Scientist: A phenylalanine on one of the target's strands lies beneath both helices of our minibinder. The target is a putative T6SS immunity periplasmic lipoprotein from Tatumella, possibly just one domain of it.

The target sequence is MIKHTLLCVPVLLTGCCGPGDRLPEIRYAQVNLSGKLPCITYAVSQGDHISAVQIASESSEGRAFFRFFTEDPPFPKKGQCLPLFEYPFKSAMSYSVYYSIYNINNPETFEVKARFTLSDQK

The starting binder is NNNEEERRRRRRYIRMLIHLIFRISMNIIRELLQLRRAVKKGNDEKAKELIELIKELLKEMQKIFEHIEEEIEKLQ

Folding the sequences together gives this model.
Amino acid sequence: MIKHTLLCVPVLLTGCCGPGDRLPEIRYAQVNLSGKLPCITYAVSQGDHISAVQIASESSEGRAFFRFFTEDPPFPKKGQCLPLFEYPFKSAMSYSVYYSIYNINNPETFEVKARFTLSDQK
Amino acid sequence: NNNEEERRRRRRYIRMLIHLIFRISMNIIRELLQLRRAVKKGNDEKAKELIELIKELLKEMQKIFEHIEEEIEKLQ
Repeated sequence: MIKHTLLCVPVLLTGCCGPGDRLPEIRYAQVNLSGKLPCITYAVSQGDHISAVQIASESSEGRAFFRFFTEDPPFPKKGQCLPLFEYPFKSAMSYSVYYSIYNINNPETFEVKARFTLSDQK
Repeated sequence: NNNEEERRRRRRYIRMLIHLIFRISMNIIRELLQLRRAVKKGNDEKAKELIELIKELLKEMQKIFEHIEEEIEKLQ
């Protein structure tokens, strides 16, 4: 019991994985800012699903957002904007969005990262 | 053979879940630093908002830990 949970906690403070572990592969998304909301896309493979999403602002005024999906995770579709989960984006702020992707057909994991700055007129 | 490949797959998935713990922990630390600042400045309304946010992040973290435990049990 304790050995399974507590052993993971001390490593959190370093921000590094253990031996043989690497930070997940990061694939950079395309971001279209022409609409009211950012449209984030990436090269979706069949079977990709979103295990977690994180939205962070570079400003302390922005709200941190993190959601983990265990049941009914979103399955992105090729060419479709990734879900934003009604996050309250503010104009004139910079954001980083991470989607943690797992593929059920080809068991690989990676993160899709989008970084963008919203204009004053959004 | 197929059991060994399934175990390797599951371990890779568990490593991804552990990485999520790292990421959400960094979020919590960032929010705690803001909470400390809000308390120092006497901004009670901001402090209350930050506490509720940290509670939500802790709930998500708990969900990830419980899922990691479930996945490790499947290696047994």

How do the two meet?

Colleague: Every structure and outcome here is computed, so each effect on binding is a model's plausible estimate and not a measurement. That phenylalanine is the target's Phe66, and Phe68 lies beside it. The binder's first helix covers them with Leu17, Leu20 and Ile24, while its Arg23 forms a salt bridge with target Glu111. The second helix adds Glu60 and Ile64.

Scientist: What happens with p.Arg12Lys in the first helix and p.Leu53Thr in the second?

Colleague: The pair is expected to enhance affinity, and this mutant becomes the best design so far. Lys12 gives up arginine's hydrogen bond to the backbone of target Pro107 and only grazes Thr109. Leu53 rested against target Arg63, whereas Thr53 also hydrogen-bonds to it and reaches Ala64. Binder Arg30 and Lys46 gain hydrogen bonds to the target backbone at Ser57 and Ser60. Better anchoring on that loop may explain the gain, though neither mutation is isolated.

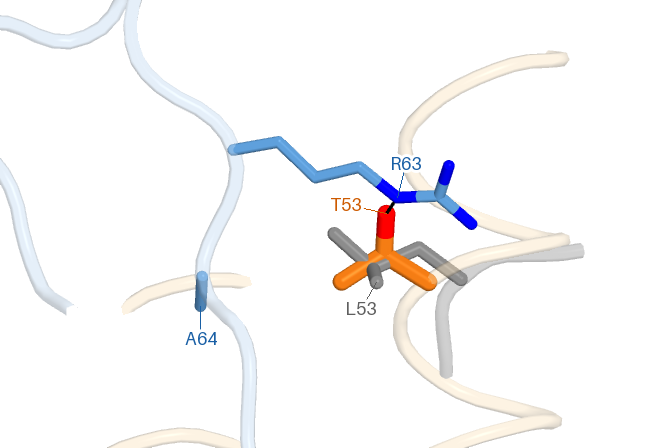
Close-up of p.Leu53Thr near Arg63 and Ala64, with the old side chain gray, the new one orange and target residues blue. Only one of the repeated predictions is pictured each time, with dashes for its possible hydrogen bonds; some don't hold up in repeat predictions, and the text doesn't count them.

Scientist: Building on that, what about p.Met16Phe and p.Thr53Ile?

Colleague: Predicted affinity increases, and both mutations are carried forward. In the first helix, Met16 touched target Thr109, and Phe16 covers Ser51 and Ser100 as well. Ile53 stays against target Arg63 but loses the hydrogen bond and the Ala64 contact. A broad ring lying over small side chains is a plausible source of the gain, although the credit belongs to the pair.

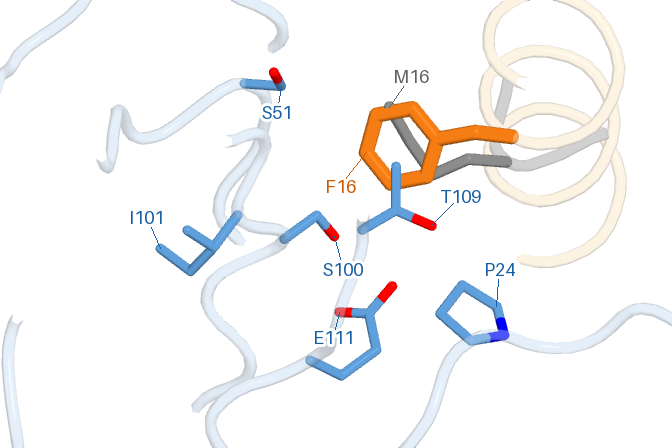
Close-up of p.Met16Phe with target Ser51, Ser100 and Thr109 among the surrounding residues.

Scientist: And p.Ile24Arg with p.Glu56Arg, one in each helix?

Colleague: They are predicted to destabilize the complex severely, so neither is kept. Ile24 lay against target Phe66, and Glu56 formed a salt bridge with target Arg63. The mutant has no reliable placement, so its contacts are unknown. Burying a charge beside an aromatic ring and facing one arginine with another could each be costly.

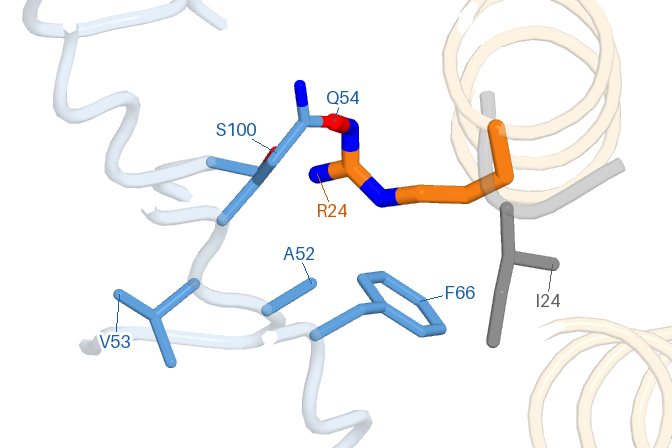
Close-up of p.Ile24Arg near target Ala52, Gln54 and Phe66.

Scientist: How does p.Asn27Glu with p.Glu60Lys fare?

Colleague: Predicted affinity falls sharply, and the mutant is dropped. Asn27, in the first helix, only brushed target Gln54, Ala64, Phe65 and Phe66. Glu60 lay along target Arg67 and hydrogen-bonded to the backbone of Phe68. The new arrangement is too uncertain to read, but Lys60 might repel Arg67, and Glu27 would bring a charge to a largely nonpolar patch.

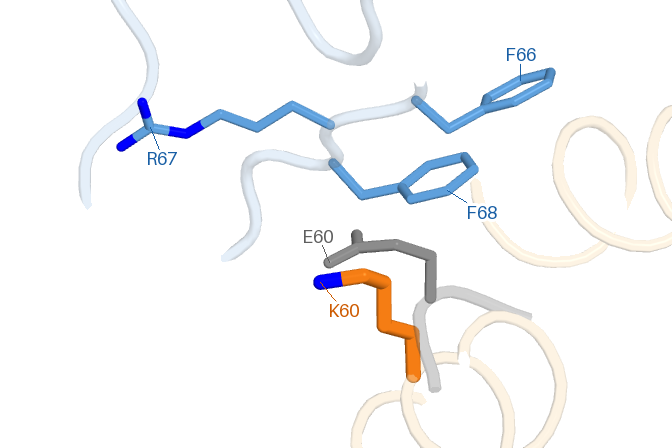
Close-up of p.Glu60Lys beside target Phe66, Arg67 and Phe68.

Scientist: What about p.Arg9Thr and p.Arg15Tyr, early in the first helix?

Colleague: Predicted affinity is essentially unchanged, so the best design so far stands. Thr9 leans on target Pro107 as Arg9 did. Arg15 had no lasting contact, and Tyr15 merely skims target Gly20. Neither arginine's charge seems important at this edge.

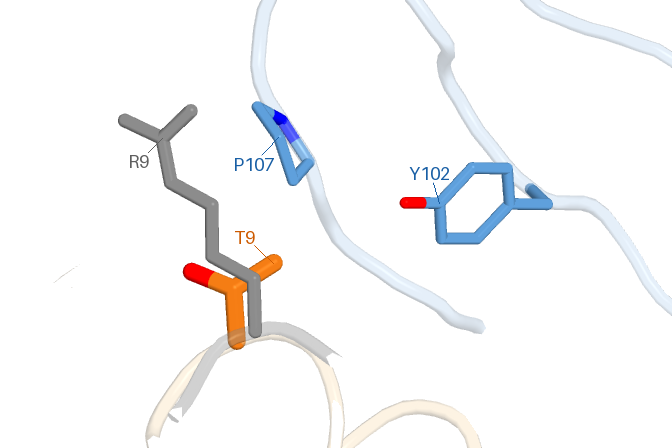
Close-up of p.Arg9Thr with target Tyr102 and Pro107.

Scientist: Suppose we take p.Arg9Phe with p.His67Leu?

Colleague: That combination is expected to hurt and is set aside. Phe9 keeps target Pro107 and adds Tyr102. In the second helix, His67 touched target Phe68 and Thr70, but Leu67 retains only Phe68, while binder Lys63 picks up Thr70. Histidine may suit that partly polar spot better, though the contacts don't clearly explain the loss.

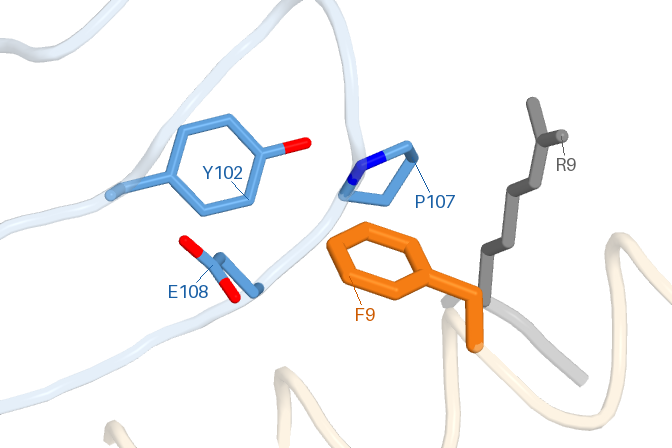
Close-up of p.Arg9Phe with target Tyr102, Pro107 and Glu108.

Scientist: What do p.Arg23Glu and p.Glu56Leu do?

Colleague: They are expected to reduce affinity drastically, and both are discarded. Arg23 stretched across target Gln54, Phe66 and Tyr98 and paired with Glu111, while Glu56 paired with target Arg63. No dependable pose emerges for the mutant. Both salt bridges become impossible, and Glu23 would presumably face a like charge.

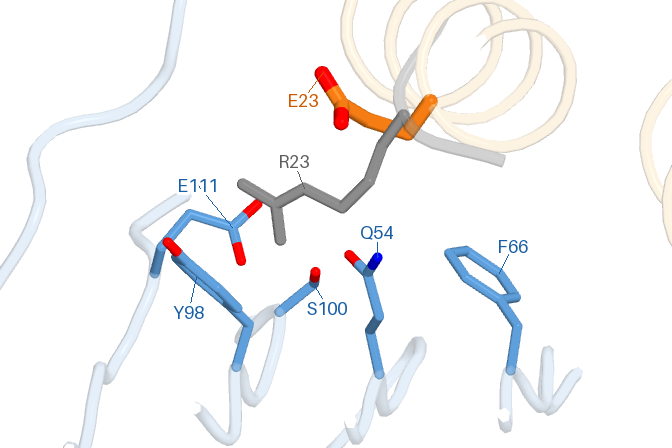
Close-up of p.Arg23Glu, with the mutant laid onto the earlier design's pose near target Gln54, Phe66, Tyr98 and Glu111.

Scientist: And p.Leu17Arg with p.Glu56Asp?

Colleague: A large drop in predicted affinity rules this mutant out. Like Leu17, Arg17 touches target Phe68, and it adds packing and a hydrogen bond with Tyr102. Asp56 preserves the salt bridge to target Arg63. However, binder Phe16 loses target Ser51, and binder His67 loses Thr70. I suspect the charge beside Phe68 costs more than the hydrogen bond repays, but the pair leaves that unproven.

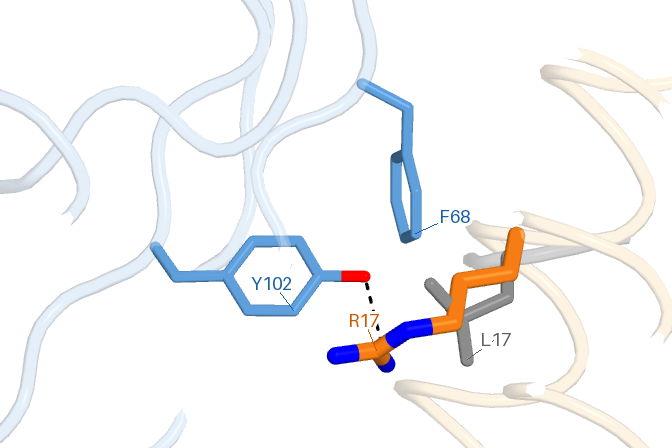
Close-up of p.Leu17Arg with target Phe68 and Tyr102.

Scientist: What does p.Asn27Leu do alone?

Colleague: It is predicted to stabilize the complex, giving a new best design so far. Where asparagine made only glancing contacts, Leu27 settles against target Gln54 and Ala64. Leucine is similar in size but nonpolar, so it probably buries this surface without leaving an amide short of partners.

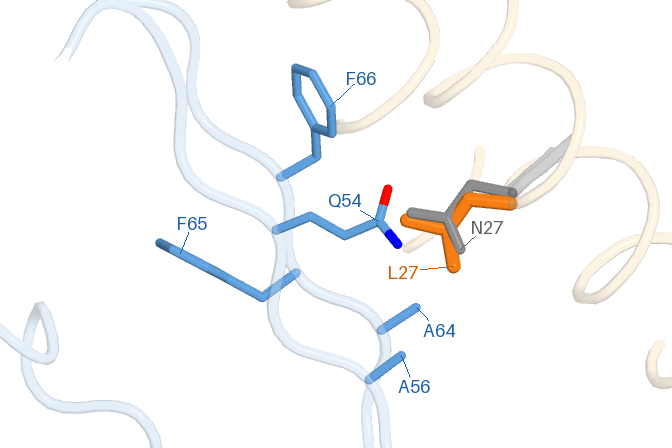
Close-up of p.Asn27Leu among target Gln54, Ala56, Ala64, Phe65 and Phe66.

Scientist: With Leu27 in place, how about p.Ile24Phe?

Colleague: Predicted affinity decreases, so Ile24 stays. The ring keeps isoleucine's contact with target Phe66 and adds Ala52 and Gln54. Binder Ile28 gains target Phe66 and binder Leu57 gains Phe65, but binder Arg23 and Ile64 both lose Phe66. The extra bulk seems to disturb neighbors that already fit.

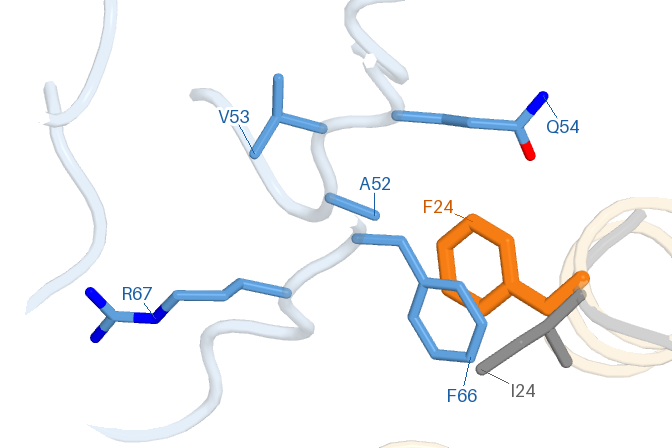
Close-up of p.Ile24Phe near target Ala52, Gln54 and Phe66.

Scientist: What comes of p.Arg9Trp with p.Glu56Leu?

Colleague: The pair is expected neither to help nor to hurt, and it is not kept. Trp9 rests on target Pro107 as arginine did, while Leu56 gives up the salt bridge to target Arg63 and finds no stable partner. That bridge looks dispensable, which points to p.Arg23Glu as the main problem when it accompanied p.Glu56Leu.

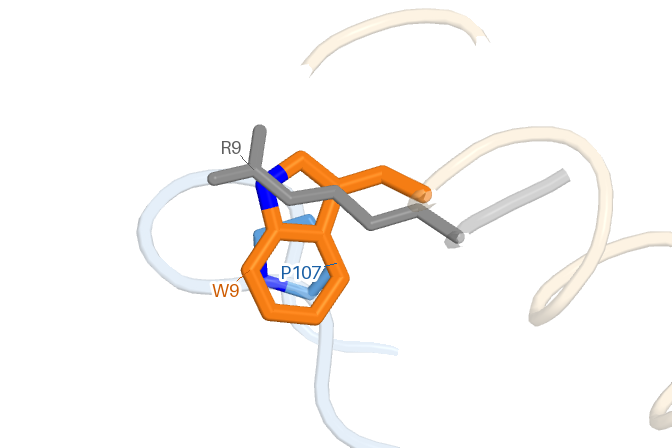
Close-up of p.Arg9Trp against target Pro107.

Scientist: And p.Leu20Phe with p.Glu60Gln?

Colleague: Predicted affinity holds about level, and the best design so far remains. Leu20 touched target Ala52 and Phe68, and Phe20 adds Ser51, Phe66 and Ser100. Gln60 loses the salt bridge to target Arg67 but still lies along Phe66 and Arg67 and hydrogen-bonds to the Phe68 backbone. Elsewhere, binder Gln34 gains a hydrogen bond to the backbone of target Ser60, while binder Phe16 loses Ser51 and binder Glu56 loses its bridge. Gains and losses may cancel.

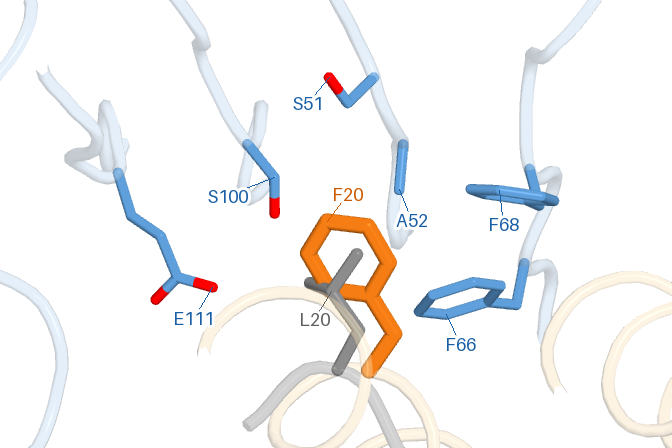
Close-up of p.Leu20Phe with target Ser51, Ala52, Phe66, Phe68 and Ser100.

Scientist: What about p.Glu49Asp in the second helix?

Colleague: No real change in affinity is expected, and Glu49 stays. Neither side chain makes a persistent contact with the target, so shortening it while keeping the charge probably matters little.

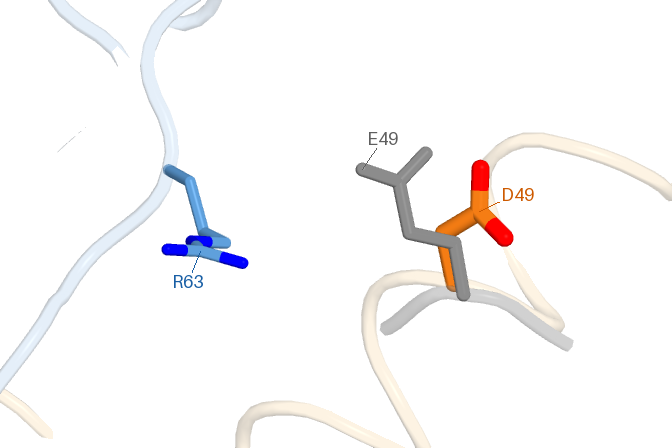
Close-up of p.Glu49Asp with target Arg63.

Scientist: How do p.Leu27Tyr and p.Glu31Gln turn out?

Colleague: Together they are predicted to destabilize the complex, so they are left behind. Tyr27 keeps leucine's contacts with target Gln54 and Ala64, adds Ala56 and Phe65, and hydrogen-bonds to the backbone of Ile55 and Phe65. One helical turn along, Gln31 touches target Ala64 as Glu31 did. These richer contacts don't explain the loss, and either mutation could be responsible.

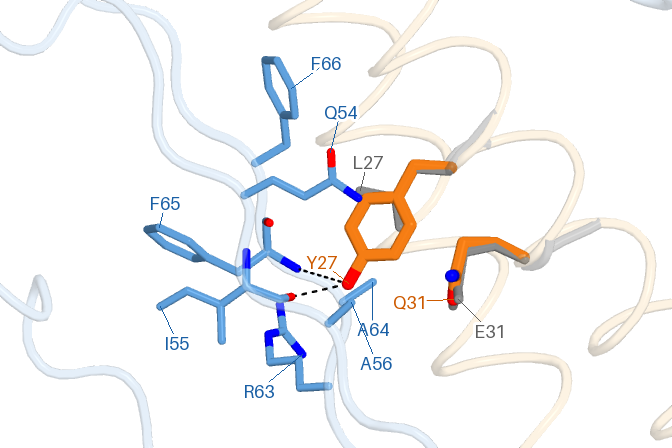
Close-up of p.Leu27Tyr and p.Glu31Gln, with the old binder laid onto the new pose near target Gln54, Ile55, Ala56, Ala64 and Phe65.

Scientist: What about p.Leu20Val with p.Arg30Lys, both in the first helix?

Colleague: Predicted affinity stays much the same, and neither is adopted. Val20 trades leucine's contacts with target Ala52 and Phe68 for Phe66. Arg30 hydrogen-bonded to the target backbone at Ser57 and Ser59, and Lys30 keeps only Ser57. Binder His19 gains packing against target Glu111. Position 20 seems to accept nonpolar side chains of quite different sizes.

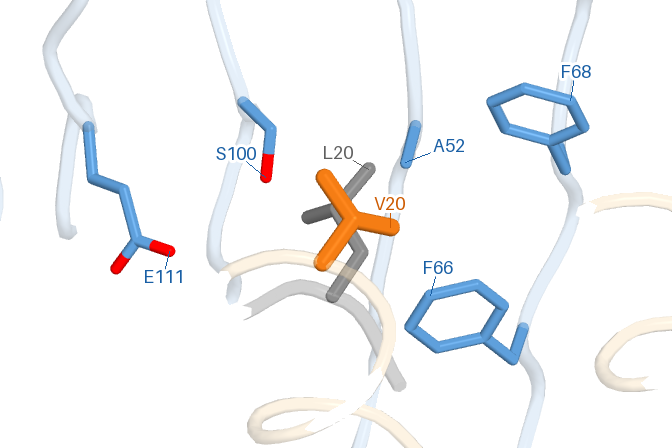
Close-up of p.Leu20Val near target Ala52, Phe66 and Phe68.

Scientist: And p.Leu57Ile in the second helix?

Colleague: Its predicted effect on affinity is negligible, so Leu57 is retained. Leucine lay against target Phe66, whereas isoleucine only brushes Ala64. That Phe66 contact appears secondary, perhaps because other binder residues also cover the ring.

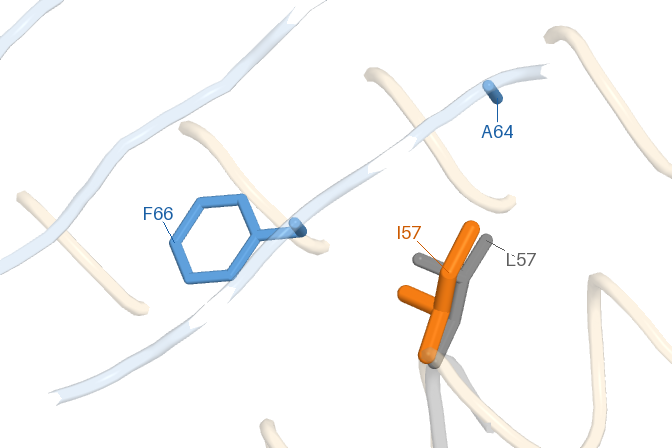
Close-up of p.Leu57Ile with target Ala64 and Phe66.

Scientist: Which design comes out best overall?

Colleague: The one carrying p.Arg12Lys, p.Met16Phe, p.Asn27Leu and p.Leu53Ile. Its predicted affinity is far higher than the starting binder's, and its interface is modelled with confidence.

Its sequence is NNNEEERRRRRKYIRFLIHLIFRISMLIIRELLQLRRAVKKGNDEKAKELIEIIKELLKEMQKIFEHIEEEIEKLQ

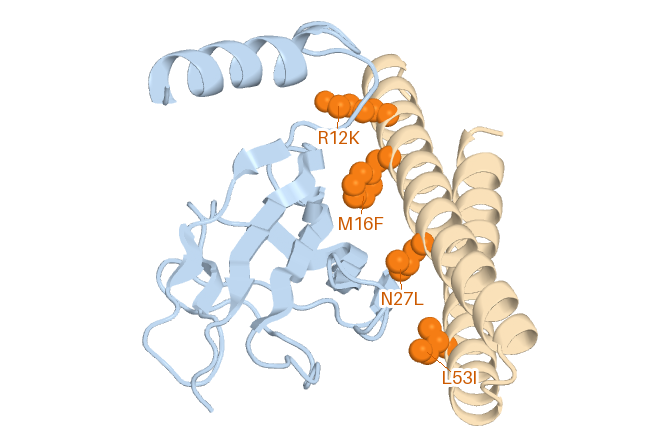
The whole final complex, with the target pale blue, the binder pale orange and the side chains that differ from the start shown as orange spheres.

Scientist: So what does this target want from a binder?

Colleague: The predictions favor nonpolar cover for target Phe66 and Phe68, supplied by binder Leu17, Leu20, Ile24 and Ile64. They favor leucine at binder position 27, against target Gln54 and Ala64, which is the only gain traced to a single mutation. Phe16 over target Ser51, Ser100 and Thr109 also looks useful, though it arrived together with Ile53.

Around that core, they favor binder Arg23 facing target Glu111, and glutamate or glutamine at binder position 60 to hydrogen-bond with the Phe68 backbone. Binder positions 9, 15, 49 and 57 appear more forgiving, position 20 allows some range in size, and the Glu56 salt bridge seems optional.

They argue against an aromatic ring at position 24. With less certainty, because those mutations came in pairs, they also disfavor charges at 17, 24 or 27, reversed charges at 23 or 60, tyrosine at 27 and leucine at 67. Extra contacts alone are a poor guide here, and the predictions favor side chains that fit without displacing their neighbors.